User: The target is TusB, a sulfurtransferase complex subunit from Shewanella. Its site sets a partly hydrophobic helix beside a strand, so how can a binder cover greasy side chains while satisfying polar backbone groups?

Target: MILHHIQTSTMSDDALNTCLRYIHPTDSILLSSDAVNCLLQTQWQQRLANIKLFVLQDDLVARGLFERLMMLANKTASSFDIIDYSQFVEQSLLHDKVITW

Starting minibinder, 92 residues: QSLSFKVAITIEFPPRDKKIRPPTVEDFKSLDYSGINLRGLKITRLSKNIVKVEFRAKEKDMKKALLLIFKKLHKNRWLMTVYFEKYLAPDN

Predicted complex (target, then binder):
Amino acid sequence: MILHHIQTSTMSDDALNTCLRYIHPTDSILLSSDAVNCLLQTQWQQRLANIKLFVLQDDLVARGLFERLMMLANKTASSFDIIDYSQFVEQSLLHDKVITW
Amino acid sequence: QSLSFKVAITIEFPPRDKKIRPPTVEDFKSLDYSGINLRGLKITRLSKNIVKVEFRAKEKDMKKALLLIFKKLHKNRWLMTVYFEKYLAPDN
């Protein structure tokens, strides 16, 4: 069980696309930094819908996206959770590895 | 015997953003580890843009150390790769 950590925008590199090629059904994804912006795009919401997904709260707040993504998470019965740093540490320990792409 | 972790963290400077300075050994050496029981803490420079942090700890101490390190990485916008290895260690 791997926690995949994506920190870069889907507009800047292929990190998330490459991760999705190698991800296993039991794995999770954490979006942080500019990667959090992908959830504003319907295509990425759909591609990530069946994956256990975490989004770092501090990065949403820094980008003015927290309220918007909280509303999105509630309305879509979505698979993503907004988490803080302590929860990021806990999730890291619940997985066998953390890999940043 | 108790469950312990070997932890290796590689920290990299992203070359695409000139505003971001590279990590240094001092960035991680200066963190406040007081009250945290880390075994074999080793902080090395692998290259001009890469630092590695290694240690062994029980779960509680590992969580505390990771919190310090993760906040430092996020503040400086550095990239991270973390590897864990679980093992059983003597209780002594």

Reply: This one lays its second helix against the target helix and hydrogen-bonds its fourth strand to the target strand. Every structure and binding effect here is computed, not measured.

User: Does Phe84Tyr in the binder tend to improve or spoil binding?

Reply: Neither, by prediction. Either ring on the fourth strand rests against target Ser92 and Leu93, so the hydroxyl seems to add little. The starting design remains the current lead.

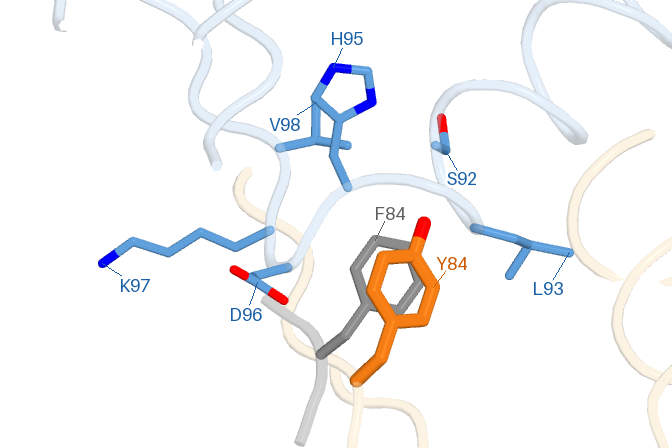
Phe84Tyr near target Ser92 and Leu93, with the old side chain gray, the new one orange and target residues blue. Here and below, any dashes link polar atoms that lie close in one sampled model; the text goes by what most predictions agree on, which may be fewer bonds.

User: After Met62Tyr, does the binder attach better?

Reply: No, about as before in the model. Methionine on the second helix lies against target Leu93, which tyrosine only grazes. Binder Lys63 loses packing while binder Leu79 gains contacts with target Phe88 and Thr100, possibly an even trade.

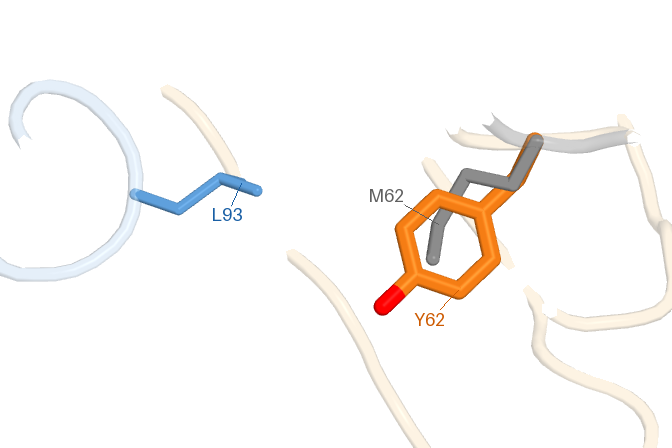
Met62Tyr near target Leu93, with the old binder laid onto the new pose.

User: Does Val82Glu give better affinity than the current lead?

Reply: No, poorer predicted affinity. Valine on the fourth strand shares a backbone hydrogen bond with target Val98, whereas the mutant cannot be placed reliably. A charge may be costly to bury where the strands meet.

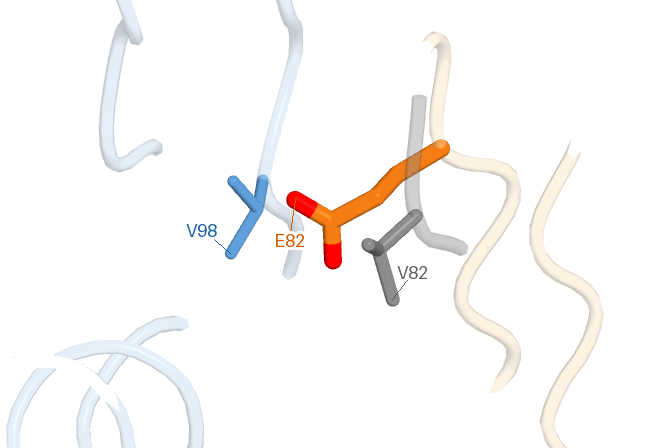
Val82Glu near target Val98, overlaid on the earlier pose.

User: Does the Thr81Met mutant show enhanced affinity?

Reply: No, computed affinity is comparable. This strand threonine brushes target Val98, and the longer methionine merely skims both Val98 and Ile99.

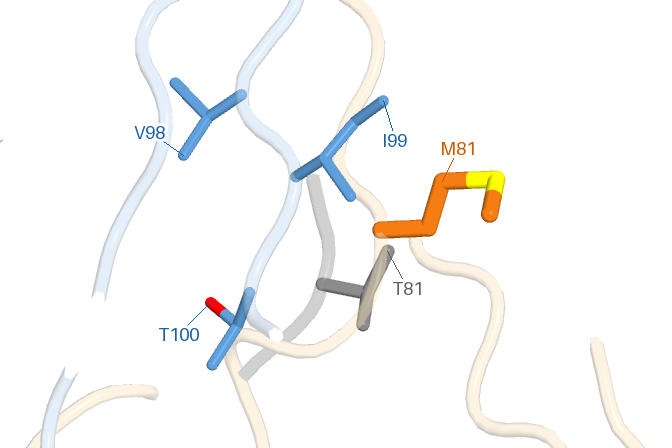
Thr81Met beside target Val98, Ile99 and Thr100.

User: Does Lys63Tyr/Val82Ala leave binding unchanged?

Reply: No, predicted binding goes down. In the current lead, helix residue Lys63 lies along target Val89, Glu90 and Leu93 and forms a salt bridge with Glu90, while binder Val82 pairs with target Val98. The mutant has no dependable pose. Tyrosine cannot make that salt bridge, but this pair alone cannot show which mutation is responsible.

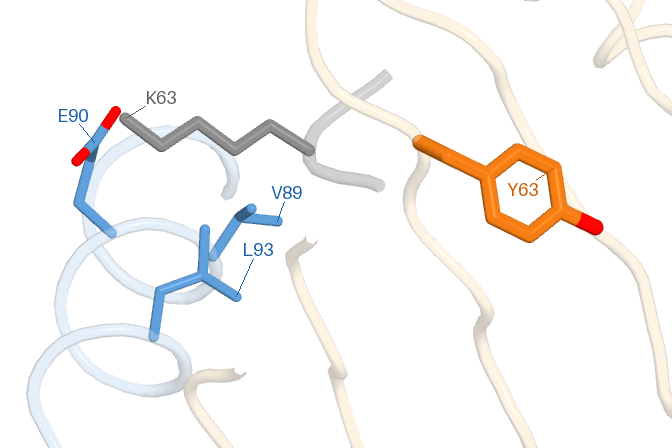
Lys63Tyr near target Val89, Glu90 and Leu93, overlaid on the earlier pose.

User: How does Asp17Gly affect the bound state?

Reply: Its modelled stability is essentially unaltered. Neither residue in this loop keeps a steady hold on the target. The pose shifts, bringing binder Phe5 against target Leu93 while some helix contacts lapse.

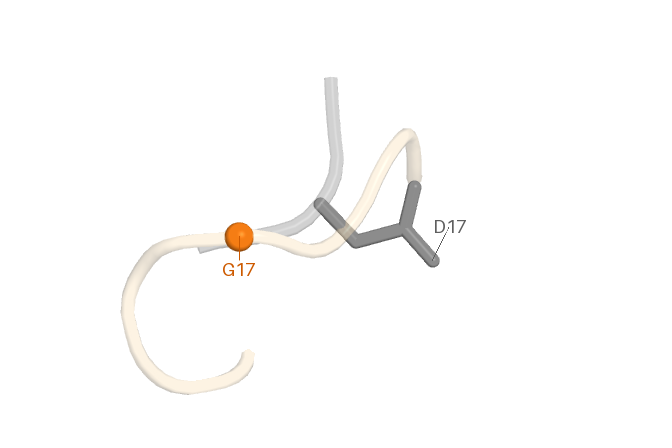
Asp17Gly, with no target residue close enough to draw.

User: Does Phe70Gln/Lys71Gly improve or spoil binding?

Reply: It is predicted to spoil it. On the binder helix, Phe70 covers target Phe88 and Val89, and Lys71 leans on target Tyr85. The mutant's placement is uncertain. Glutamine puts a polar group against a greasy patch, and glycine removes a side chain and can loosen a helix, so either could contribute.

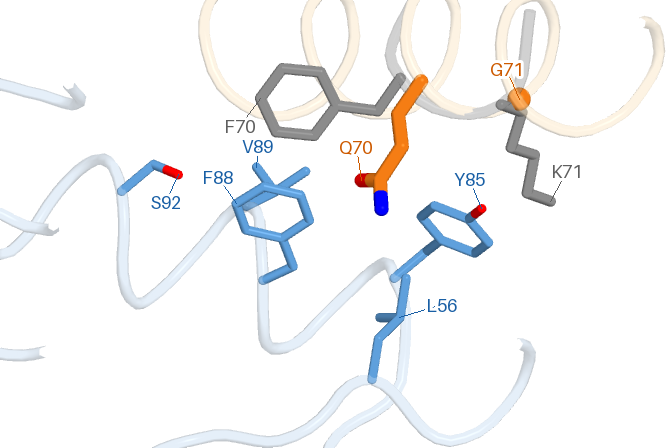
Phe70Gln/Lys71Gly near target Tyr85, Phe88 and Val89, overlaid on the earlier pose.

User: Does the binder attach better after Glu59Tyr?

Reply: No, it is expected to attach about as before. This helix glutamate has no steady partner. Tyrosine reaches target Leu93, but binder Lys63 loses its contact there, perhaps cancelling the gain.

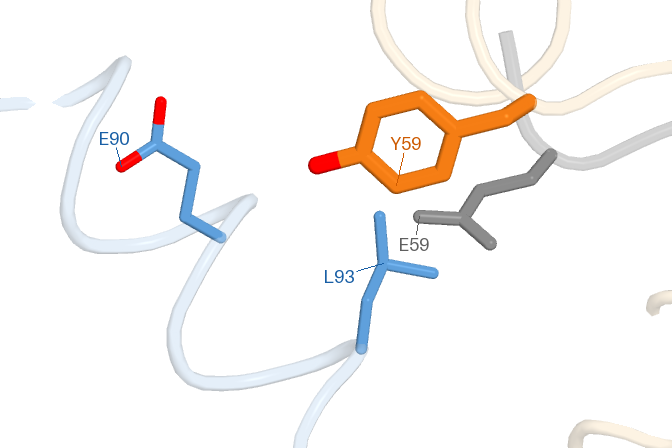
Glu59Tyr beside target Glu90 and Leu93.

User: Does Phe70Leu give better affinity?

Reply: No, about equal predicted affinity. Leucine keeps the ring's contact with target Phe88 and gives up Val89, suggesting that a smaller hydrophobic side chain suffices.

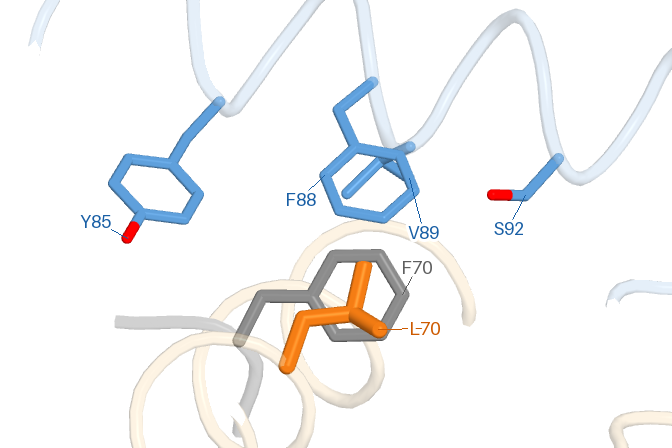
Phe70Leu among target Tyr85, Phe88, Val89 and Ser92.

User: Does Val82Ala alone show enhanced affinity over the current lead?

Reply: Yes, greatly enhanced in the prediction, and it becomes the current lead. The backbone bond to target Val98 persists. Binder Phe84 gains a backbone hydrogen bond with target Asp96, binder Tyr83 hydrogen-bonds to target Lys97, and binder Phe5 meets target Leu93.

Valine usually suits strands better, but the small methyl may let these strands settle together, which also fits the poor result with the larger, charged glutamate. The earlier loss with Lys63Tyr/Val82Ala now points to Lys63Tyr.

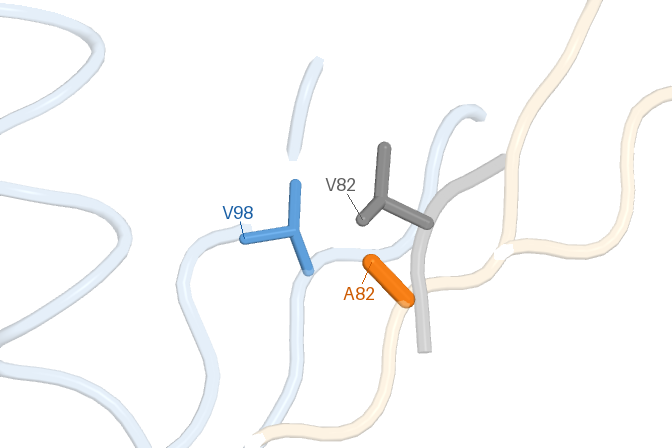
Val82Ala beside target Val98.

User: Does adding Tyr83Asp leave binding unchanged?

Reply: No, predicted binding goes up, and the mutation is carried forward. This strand position still rests against target Lys97, but a salt bridge replaces tyrosine's hydrogen bond. Pairing opposite charges probably explains the gain.

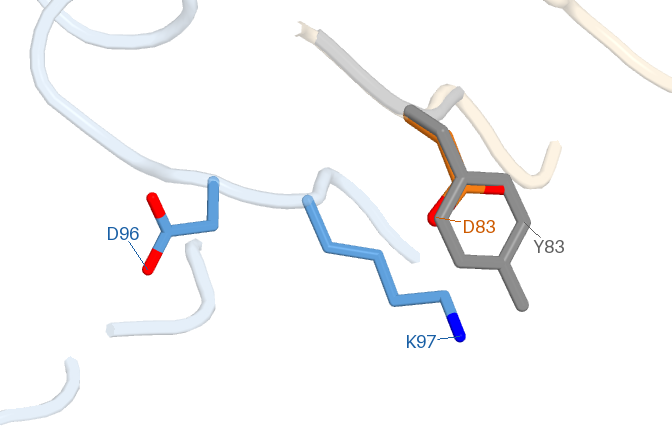
Tyr83Asp beside target Asp96 and Lys97.

User: How would you characterise the impact of Phe13Pro/Leu79Lys on the bound state?

Reply: It is stabilised in the model, so both mutations join the current lead. Loop position 13 has no steady target contact before or after. On the fourth strand, leucine touches target Thr100, while lysine's longer chain also reaches Trp101. The salt bridge from binder Lys63 to target Glu90 reappears too. The added reach may help, but neither mutation is tested alone.

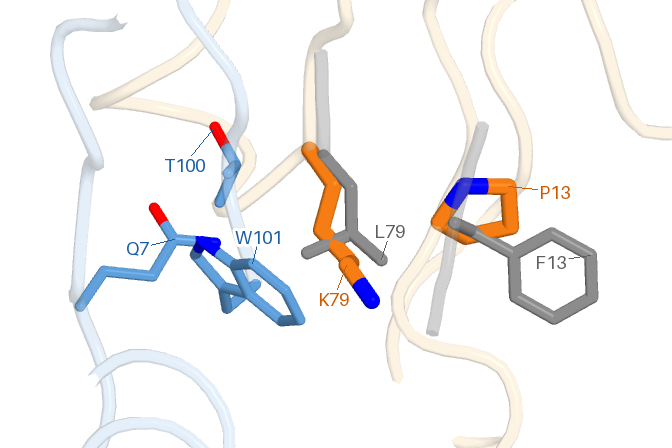
Phe13Pro/Leu79Lys, with target Gln7, Thr100 and Trp101.

User: Does Leu67Val tend to improve or spoil binding?

Reply: It is predicted to spoil it severely. Leucine extends from the binder helix to target Tyr85 and Val89, and with valine no trustworthy pose emerges. Being shorter and branched near the backbone, valine probably falls short of that surface and suits the helix less well.

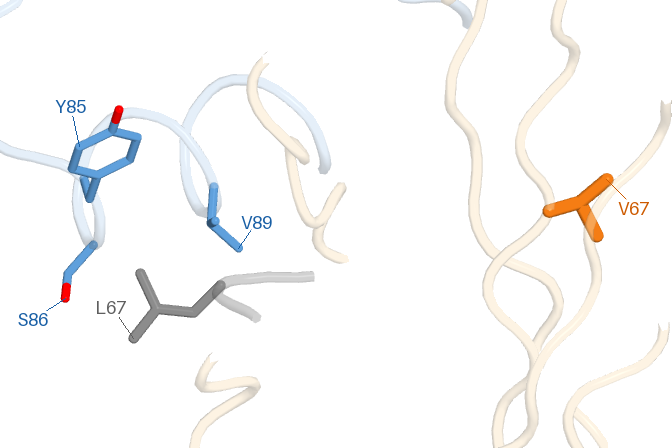
Leu67Val near target Tyr85, Ser86 and Val89, overlaid on the earlier pose.

User: After Phe70Asp/Phe84Ala, does the binder attach better?

Reply: No, far less well by prediction. In the current lead, Phe70 spans target Tyr85, Phe88, Val89 and Ser92, while binder Phe84 covers target Ser92, Leu93 and Val98 and bonds to the Asp96 backbone. The mutant has no reliable placement. Losing both rings and adding a charge probably disrupts the hydrophobic centre, though each mutation's share is unknown.

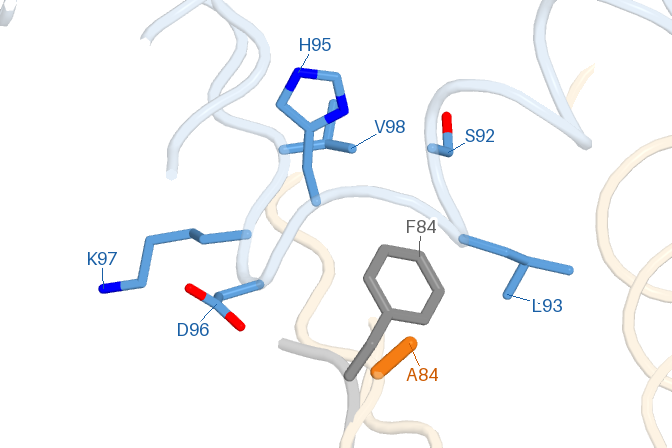
Phe84Ala near target Ser92, Leu93 and Val98, overlaid on the earlier pose.

User: Does Thr81Ile give better affinity than the current lead?

Reply: No, computed affinity is about equal, so threonine stays. It skims target Lys97, Val98 and Ile99, whereas isoleucine settles against Lys97. As with methionine, extra hydrophobic bulk here seems to buy little.

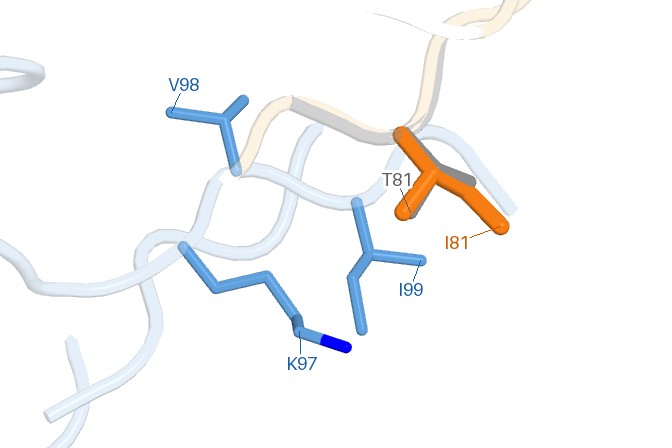
Thr81Ile beside target Lys97, Val98 and Ile99.

User: Does the Lys71Gln mutant show enhanced affinity?

Reply: No, predicted affinity is comparable, and lysine stays. Both side chains lean from the helix onto target Tyr85, suggesting that this contact does not need a positive charge.

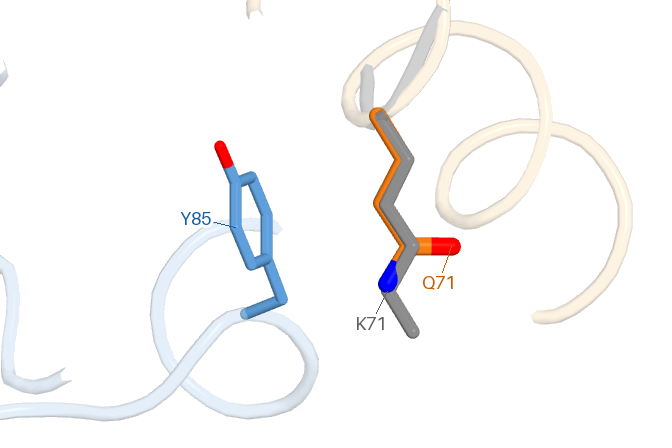
Lys71Gln beside target Tyr85.

User: Does Phe70Leu leave binding unchanged in the current lead?

Reply: Yes, essentially unchanged in the model, and phenylalanine stays. Leucine retains target Tyr85, Phe88 and Val89 but loses Ser92. Binder Lys63 and Phe84 also shed some packing. Again, hydrophobic character appears to matter more here than an aromatic ring.

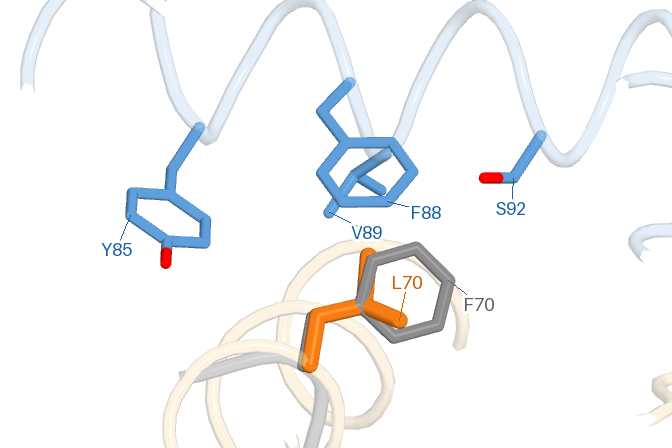
Phe70Leu beside target Tyr85, Phe88, Val89 and Ser92.

User: Which design ranks best overall?

Reply: The Phe13Pro/Leu79Lys/Val82Ala/Tyr83Asp mutant, which has a confidently modelled interface and is predicted to bind far better than the start.

Its sequence: QSLSFKVAITIEPPPRDKKIRPPTVEDFKSLDYSGINLRGLKITRLSKNIVKVEFRAKEKDMKKALLLIFKKLHKNRWKMTADFEKYLAPDN

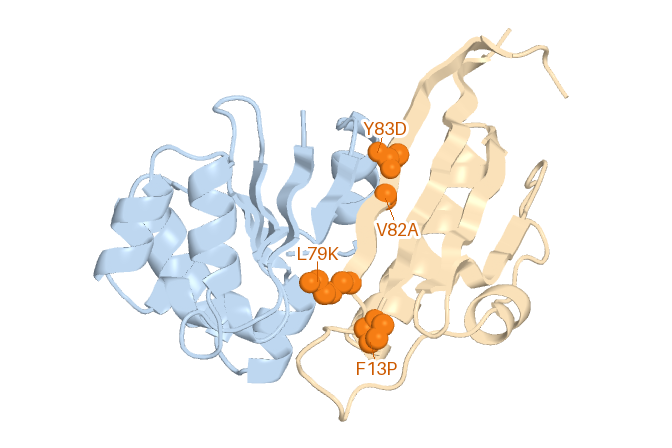
The final complex, with the target pale blue, the binder pale orange and side chains that differ from the start as orange spheres.

User: What does this target want from a binder?

Reply: The predictions favor a hydrophobic face over target Tyr85, Phe88, Val89 and Leu93, supplied by binder Met62, Leu66, Leu67, Phe70 and Phe84. Binder position 67 prefers leucine to valine, 70 accepts phenylalanine or leucine, and 84 accepts phenylalanine or tyrosine in the starting design. Beside that face, binder His74 hydrogen-bonds to target Ser33, Asp59 and Tyr85, though no mutant tests it.

They also favor backbone pairing of binder residues 80, 82 and 84 with target Thr100, Val98 and Asp96, with a small alanine at 82. Complementary charges complete the fit: binder Lys63 opposite target Glu90, and binder Asp83 opposite target Lys97. Binder Lys79 and Pro13 are supported only as a pair.

In the binder, the predictions argue against glutamate at 82, tyrosine at 63 and valine at 67, and against combining a polar or charged residue at 70 with a trimmed side chain at 71 or 84.